Substitutions in a minibinder against a bacterial AMMECR1 domain-containing protein

The target was a bacterial AMMECR1 domain-containing protein: MSREPLSEEERRLLLQLARRSIEAAVNGKPLPEIRAEDYPARLFEPGVCFVTLTDARGELRGCVGALEAYQPLVEDVREHAVAAALEDYRFPPVRPHEVDHLKIEISRLTPPRPLPYENPEDLPRLLRPHVDGVILRDGIRRATFLPQVWEKIPNPEEFLSHLCQKMGAPASLWRKKKLDVYTYEVEEFHE

The starting design was this 65-residue minibinder: NKMVEELVKMLNADVGMLRILRTIKKYAGDEEFYEEAAKFLKENGLYEILYMLEVIRERVKKEKQ

Here is the predicted structure of the unmutated complex.
């Protein structure tokens, strides 16, 4: 999918679809149909997103997505909106009474690119706070932070240490060895 | 165990977390899968996924009751 930003109409339609999909799913109703006449053609191009839900207090309620595109963006939004509500097993499934209080955010991802580096200690300065989504990989272990995490962890070294822990590794791993590092960017829009 | 081999293949192929968790849910009621998957995840330091395996298994068990 092109790196060009989505139009205001495209963003609105995706947010509306996400909300309708969550409401339908948590109430046990059929998901909204995705009909070609209801959406701009661009939204049927392969694309990938994360859908983030926050509660009335502004706390994380669910966040589910993927890093590689495998379906049309519009279908990806519908699937990940429902999954953020019902299949983020860090949280109980969203209940019907919560839906009206949720805030929905969609983060459309650019394809991840390798971030080459030679010395482990150089890694923090290669990251761009508030811009880069970061993927760490060490063999079978992997984890990512979306760019929005910089708001809570703006220091690159702390960011990397927490990401190592999320990956299941010691906080200091990035200091001691070269990891497989990828960066991506997101187009972020919300209700 | 074919179920665990499927999980391992998905982990190695770098598929999204959602597909990994759905595979876990698919087999979560099978005791051999649970025991072998839990062992594999623990040995490889995949603690977040191990936690999710436990949560999903408990939910599947509750649904059977």
């Amino acid at each position: 999918m092109s790196r060009e930003p989505l139009s205001e109409e495209e963003r609105r339609l995706l947010l509306q679809l996400a909300r309708r999909s969550i409401e339908a799913a948590v109430n046990g109703k059929p998901l909204p149909e995705i009909r070609a006449e209801d959406y701009p053609a661009r939204l049927f191009e392969p694309g990938v997103c994360f859908v983030t839900l926050t509660d009335a207090r502004g706390e994380l309620r669910g966040c589910v997505g993927a890093l590689e595109a495998y379906q049309p963006l519009v279908e990806d939004v519908r699937e990940h909106a429902v999954a953020a509500a019902l299949e983020d097993y860090r949280f109980p499934p969203v209940r019907p009474h919560e839906v009206d209080h949720l805030k929905i955010e969609i983060s459309r991802l650019t394809p991840p690119r390798p971030l080459p580096y030679e010395n482990p200690e150089d890694l923090p300065r290669l990251l761009r706070p508030h811009v880069d989504g970061v993927i760490l990989r060490d063999g079978i272990r992997r984890a990512t932070f979306l760019p929005q995490v910089w708001e809570k962890i703006p220091n690159p070294e702390e960011f990397l240490s927490h990401l190592c822990q999320k990956m299941g590794a010691p906080a200091s791993l990035w200091r001691k060895k070269k990891l497989d590092v990828y960066t991506y960017e997101v187009e972020e829009f919300h209700e | 165990n074919k179920m665990v081999e499927e999980l391992v293949k998905m982990l190695n192929a770098d598929v999204g977390m959602l597909r990994i968790l759905r595979t876990i849910k698919k087999y979560a009621g099978d005791e051999e899968f649970y025991e072998e998957a839990a062992k594999f995840l623990k040995e490889n330091g995949l603690y977040e996924i191990l936690y999710m395996l436990e949560v999903i298994r408990e939910r599947v068990k509750k649904e059977k009751q």

No experiment stands behind these structures or binding outcomes; all were computed predictions.

1. The first mutant carried L18K, in the binder's second helix, where Leu18 rested against the target's Val64, Glu79, Ala83 and Glu87. The prediction was a far worse binder than the start, which remained the working design. No reliable bound arrangement emerged. Despite the two nearby glutamates, the patch around Val64 and Ala83 probably suited a hydrocarbon side chain better than a charge.

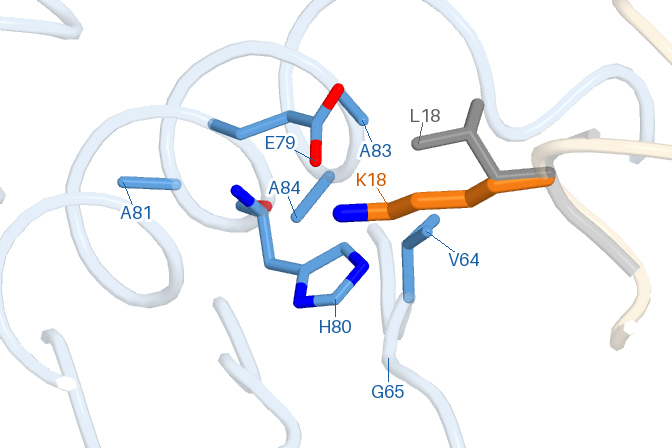
L18K overlaid on the earlier pose, with the old side chain gray, the new one orange, and target residues including Val64, Glu79 and Ala83 blue. Each close-up shows one of several predicted models, with close polar atoms joined by dashes; the text follows the consensus of the predictions, so the two can differ.

2. Next came G16D, at a binder loop glycine that had no steady contact with the target. This mutant's predicted binding was stronger than that of the working design. Asp16 lay against the target's Ala66, so the gain may have come from added contact or from a less flexible loop. G16D was carried forward.

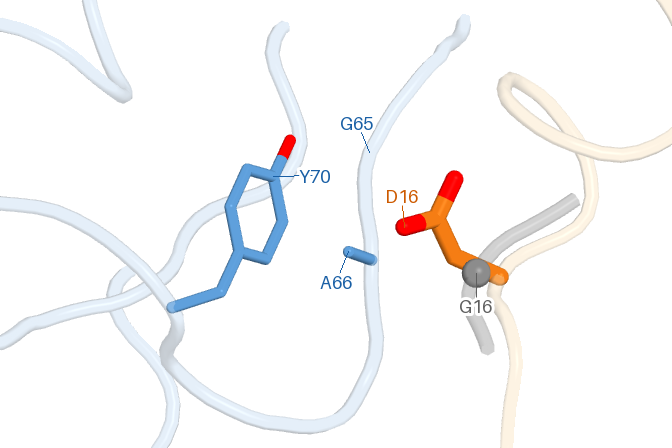
G16D beside target residues Gly65, Ala66 and Tyr70.

3. L11F enlarged a residue in the binder's first helix that leaned on the target's Ile140. For modelled binding, the substitution was very harmful, and it was dropped. Phe11 still reached Ile140, but the binder's Arg19 lost its hydrogen bond to target Tyr70, while its Arg59 gained one to the backbone of target Tyr89. The bulkier ring may have shifted how the whole binder sat.

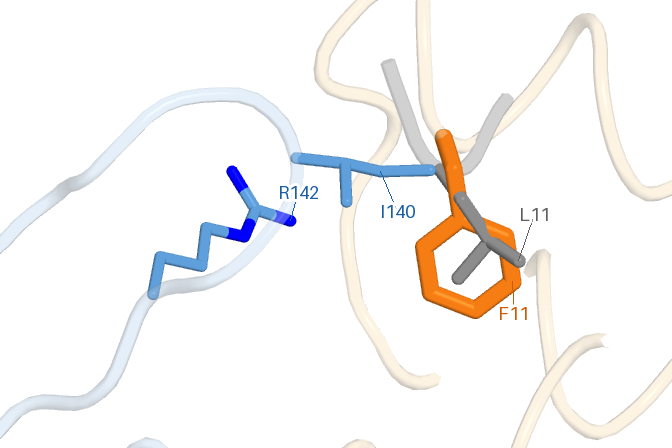
L11F with target residues Ile140 and Arg142.

4. D16E and F40V came together, changing the binder's loop contact with target Ala66 and a third-helix contact with target Ile140. In the predictions, this pair fell far short of the working design and was set aside. The mutant could not be placed on the target with confidence. A longer acid might have crowded the loop, or valine might have failed to reach Ile140, but neither effect was isolated.

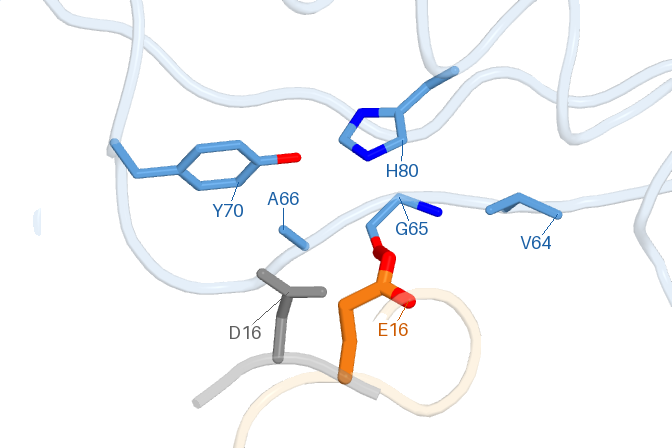
D16E among target residues Val64, Gly65, Ala66, Tyr70 and His80.

5. R59E reversed a charge in the binder's fourth helix, where Arg59 lay against target Tyr89 and hydrogen-bonded to the backbone of target Phe91. If tested, this mutant would be expected to finish far behind the working design, so Arg59 stayed. No convincing complex was found. Glutamate is shorter and cannot donate a hydrogen bond to a backbone carbonyl, which plausibly accounted for the loss.

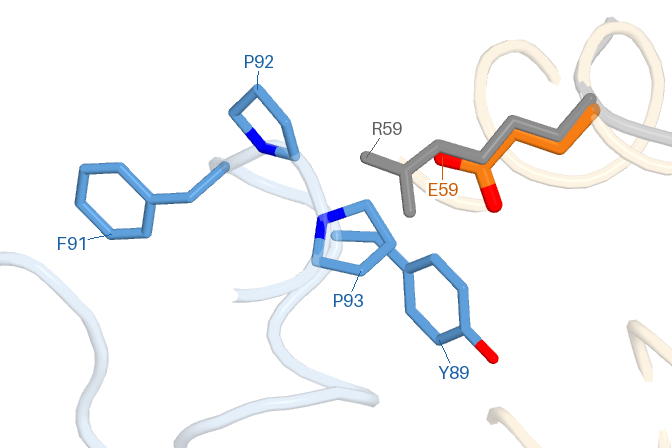
R59E overlaid on the earlier pose, near target residues Tyr89, Phe91, Pro92 and Pro93.

6. This mutant combined D14N and N44Q. The binder's loop residue Asp14 formed a salt bridge with target Arg142, touched Arg137 and sat near the like-charged Glu68; its third-helix Asn44 only grazed target Ile140 and Arg141. The pair was predicted to make a worse binder and was not kept. Asn14 met Arg142 through a hydrogen bond instead, and Gln44 remained marginal. Elsewhere, contacts with target Tyr89 grew, but the binder's Phe40 left target Ile140 and its Met52 left target Arg90. Those losses may have outweighed the gains, with either substitution responsible.

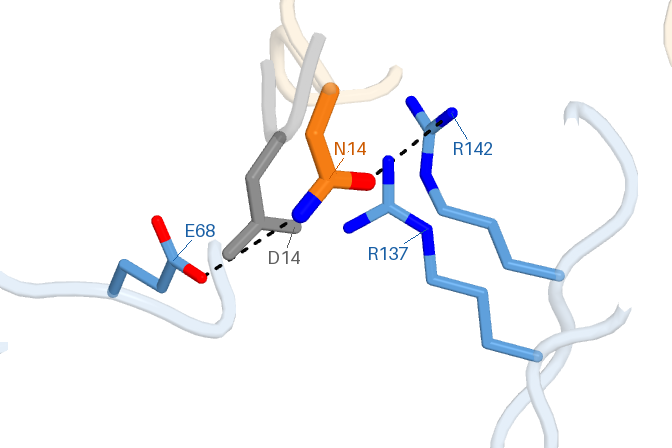
D14N with target residues Glu68, Arg137 and Arg142.

7. I24L altered a residue in the binder's second helix that made no consistent contact with the target. Computed binding for this mutant was about on par with that of the working design, which kept Ile24. Leu24 made no consistent contact either. Exchanging similar hydrophobic side chains away from the interface apparently mattered little.

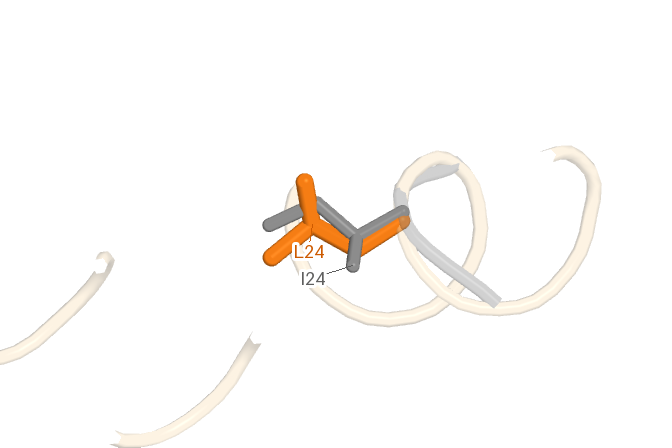
I24L, with no target residue close enough to be drawn.

8. R19K was paired with M52I. In the binder's second helix, Arg19 lay against target Tyr70, hydrogen-bonded to it and formed a salt bridge with Glu79; in its fourth, Met52 touched target Tyr89 and Arg90. For predicted binding, the pair was severely damaging and was discarded. The mutant had no well-defined position on the target. Lysine kept the charge without arginine's broad hydrogen-bonding group, and isoleucine lacked methionine's reach, so either could have mattered.

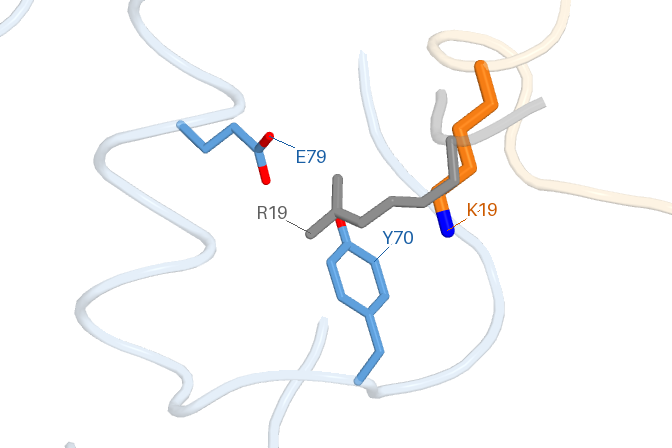
R19K beside target residues Tyr70 and Glu79.

9. L18R and R19Q changed neighbors in the binder's second helix. Leu18 had touched the target's Val64, Ala83 and Glu87, and Arg19 had engaged its Tyr70 and Glu79. As modelled, the pair greatly underperformed the working design, which stood unchanged. No dependable complex emerged. Moving the positive charge back one position probably cost a hydrophobic contact, a salt bridge or both.

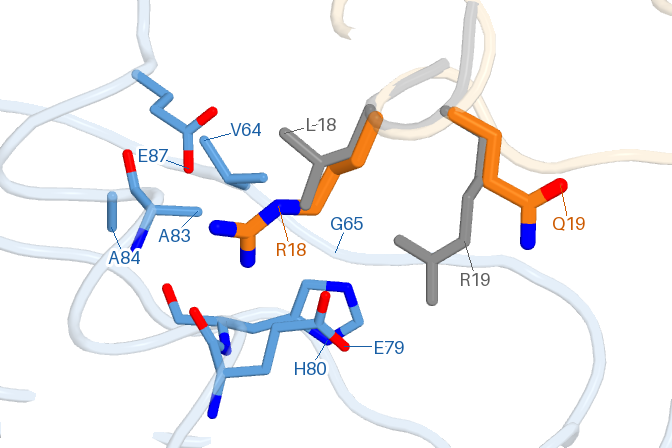
L18R and R19Q overlaid on the earlier pose, with target residues including Val64, Glu79, Ala83 and Glu87.

10. L18Q came with F40L, replacing the binder's leucine against target Val64, Ala83 and Glu87 and its aromatic ring against target Ile140. The expectation was that this mutant would trail the working design by a wide margin, and it went no further. Its placement was uncertain. A polar amide at position 18 may have shared the difficulty of lysine and arginine, although the smaller residue at position 40 could also have contributed.

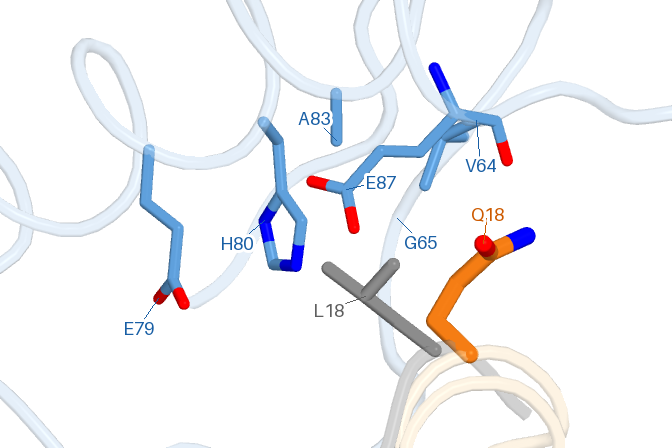
L18Q overlaid on the earlier pose, with target residues including Val64, Ala83 and Glu87.

11. R19M and K25E both fell in the binder's second helix, where Arg19 held target Tyr70 and Glu79, and Lys25 just brushed target Tyr89. The computed verdict was a much poorer binder, and neither substitution was retained. There was no trustworthy complex to inspect. Methionine could not supply the salt bridge, and a new glutamate may have been unwelcome on a helix facing acidic target residues.

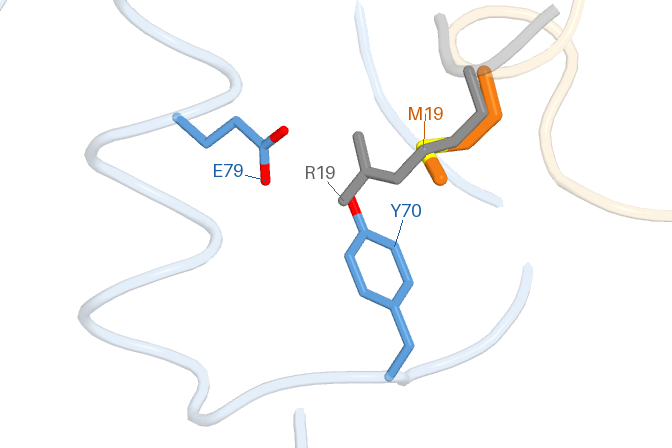
R19M beside target residues Tyr70 and Glu79.

12. D16S and L18V shortened two binder side chains, the first touching target Ala66 and the second Val64, Ala83 and Glu87. Here the predicted binding was far weaker than that of the working design, so both were dropped. The mutant found no clear seat on the target. Valine is hydrophobic but shorter than leucine and less comfortable in a helix, suggesting that shape might matter too, though the loss of Asp16 clouded that reading.

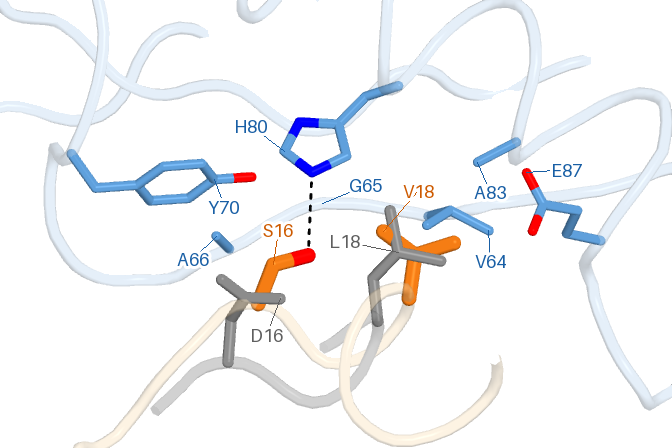
L18V and D16S with target residues including Val64, Ala66, Ala83 and Glu87.

13. D14S, on its own, replaced the binder's loop aspartate that paired with target Arg142, touched Arg137 and lay near Glu68. For computed binding, it was highly detrimental and was rejected. No bound structure could be assigned with confidence. Serine may have given up the charge pairing with nothing to compensate, or it may have altered the loop's shape.

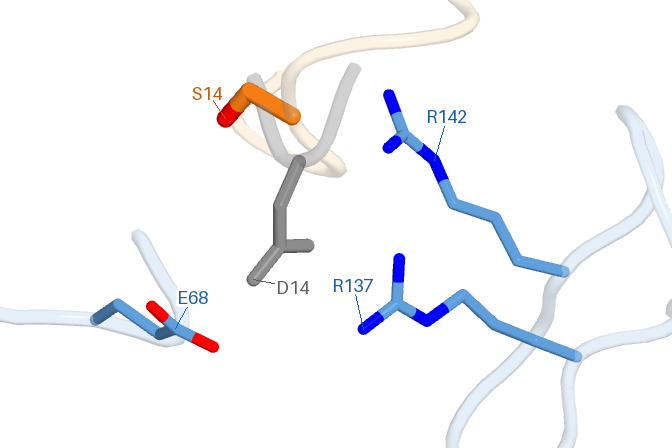
D14S overlaid on the earlier pose, near target residues Glu68, Arg137 and Arg142.

14. M10W put tryptophan in the binder's first helix, where Met10 made only glancing contact with target Arg142. Its predicted standing was far below the working design, and Met10 stayed. The mutant yielded no credible complex. So slight a contact did not explain the result; perhaps the large ring disturbed the packing of the binder's own helices.

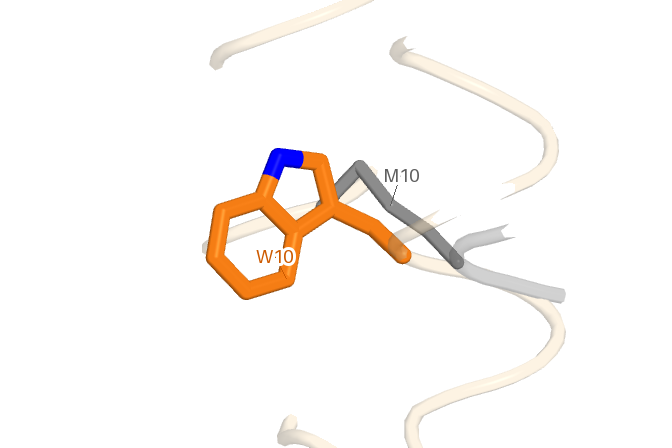
M10W, with no target residue near enough to be drawn.

15. A13D and D14E were made together where the binder's first helix ran into the loop. Ala13 had no steady target partner, while Asp14 sat among target Glu68, Arg137 and Arg142. In a test, this mutant would be expected to land far behind the working design, and it was left aside. Asp13 found no partner either. Glu14, still near Glu68, moved its salt bridge to Arg137 and made a backbone hydrogen bond with Arg142, while contacts around target Tyr89 were rearranged. The longer side chain may have displaced the binder, or aspartate may have destabilized the helix end.

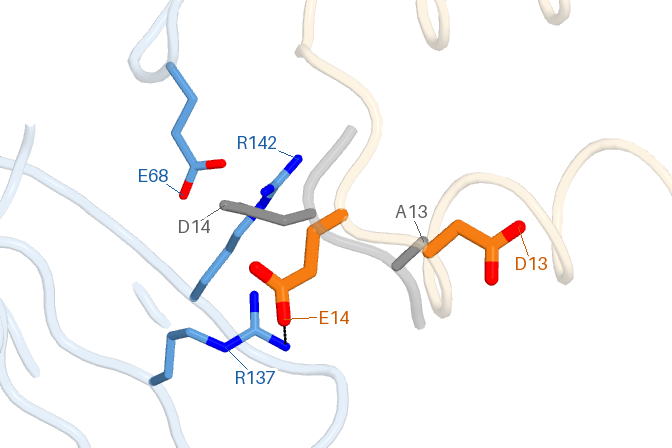
D14E and A13D with target residues Glu68, Arg137 and Arg142.

16. D14G and L21H removed the binder's salt bridge to target Arg142 and replaced a second-helix leucine that touched target Tyr89. The prediction was a better binder, and both substitutions entered the working design. Gly14 scarcely reached Arg142, whereas His21 kept the Tyr89 contact, lay against target Glu87 and hydrogen-bonded to its backbone. The binder's Tyr51 also met Tyr89, its Arg59 switched backbone partners from Phe91 to Tyr89, and its Met52 left Arg90. Histidine's added contacts may have paid for the lost salt bridge, or glycine may have relaxed the loop; the credit could not be divided.

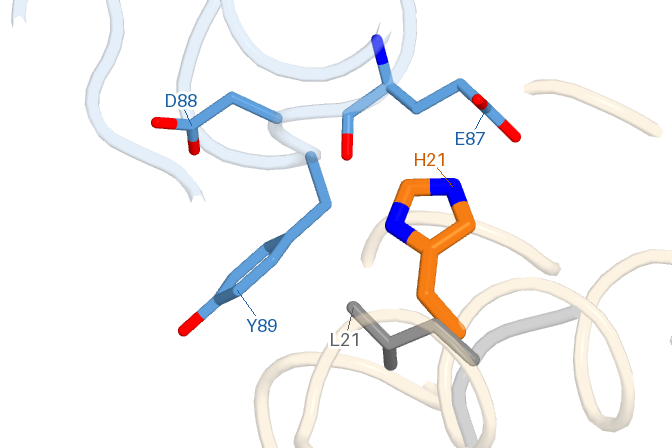
L21H beside target residues Glu87, Asp88 and Tyr89.

17. N12E and Y51M changed the binder's first and fourth helices, where Asn12 touched target Ile140 and Tyr51 touched target Tyr89. This mutant's modelled binding was stronger than that of the working design, and both substitutions were kept. Glu12 and Met51 retained those partners, and the binder's Arg59 regained its hydrogen bond to the backbone of target Phe91. Flexible methionine may have fitted Tyr89 better, or glutamate may have suited the arginines following Ile140, but neither was tried alone.

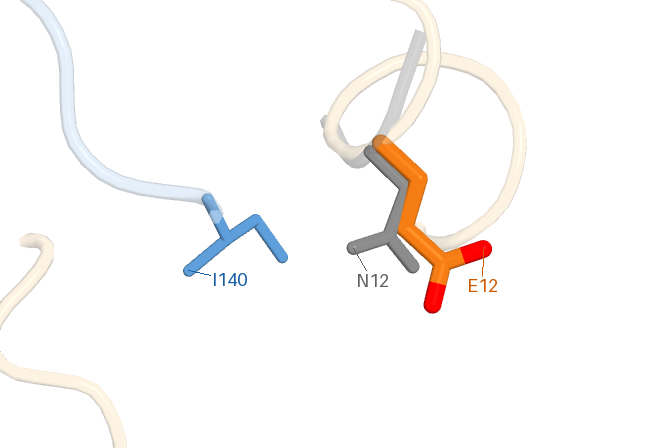
N12E beside target residue Ile140.

18. H21K and E48D replaced the binder's histidine against target Glu87 and Tyr89 and its fourth-helix glutamate against target Lys166. For predicted binding, the pair was very harmful and was not adopted. The mutant lacked a reliable binding position. Lysine may have been a poor stand-in for a compact side chain beside Tyr89, or aspartate may have been too short to reach Lys166.

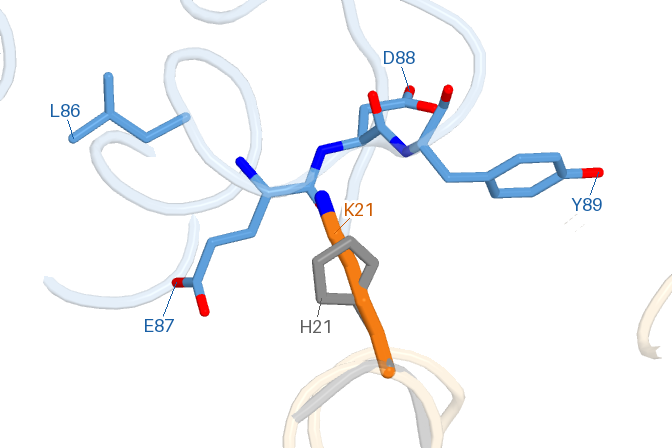
H21K overlaid on the earlier pose, near target residues Leu86, Glu87, Asp88 and Tyr89.

The best design overall carried N12E, D14G, G16D, L21H and Y51M. Its interface was modelled with confidence, and it was predicted to bind far better than the start.

Its sequence was: NKMVEELVKMLEAGVDMLRIHRTIKKYAGDEEFYEEAAKFLKENGLYEILMMLEVIRERVKKEKQ

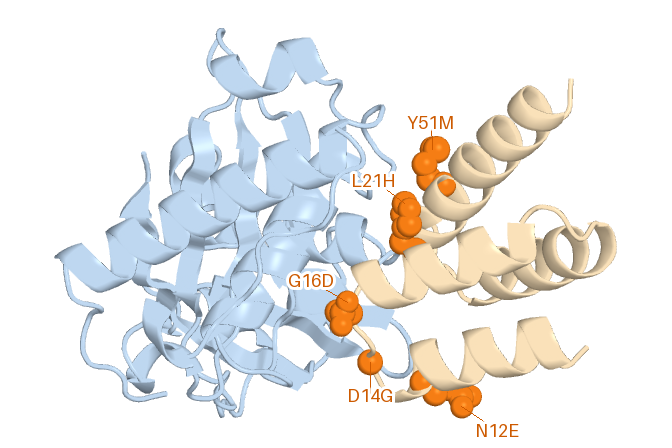
The whole final complex, with the target pale blue, the binder pale orange and the side chains that differ from the start shown as orange spheres.

The predictions favored a binder whose second helix set Leu18 against the target's Val64 and Ala83, with arginines alongside for the surrounding acids. The binder's Arg22 paired with target Glu79 and Glu87 in the final complex, and every mutant lacking its Arg19 fared badly, though each carried a second substitution. In the binder's loop, Asp16 against target Ala66 was the only gain traced to a single substitution.

On one flank, the favored binder surrounded target Tyr89 with His21 and the hydrophobic Met51, Met52 and Val55, while Arg59 hydrogen-bonded to the nearby target backbone. On the other, it covered target Ile140 with the hydrophobic Leu11, Phe40 and Leu46, joined by Glu12, and its Glu48 reached target Lys166. Gly14 with His21, and Glu12 with Met51, were supported only as pairs.

The predictions argued most directly against lysine at binder position 18, an acid at 59, large aromatic rings at 10 or 11, and serine at 14. Paired substitutions also cautioned against polar or shorter side chains at 18, smaller ones at 40, and assuming that a side chain of the same charge would serve equally well at 14, 16, 19 or 48.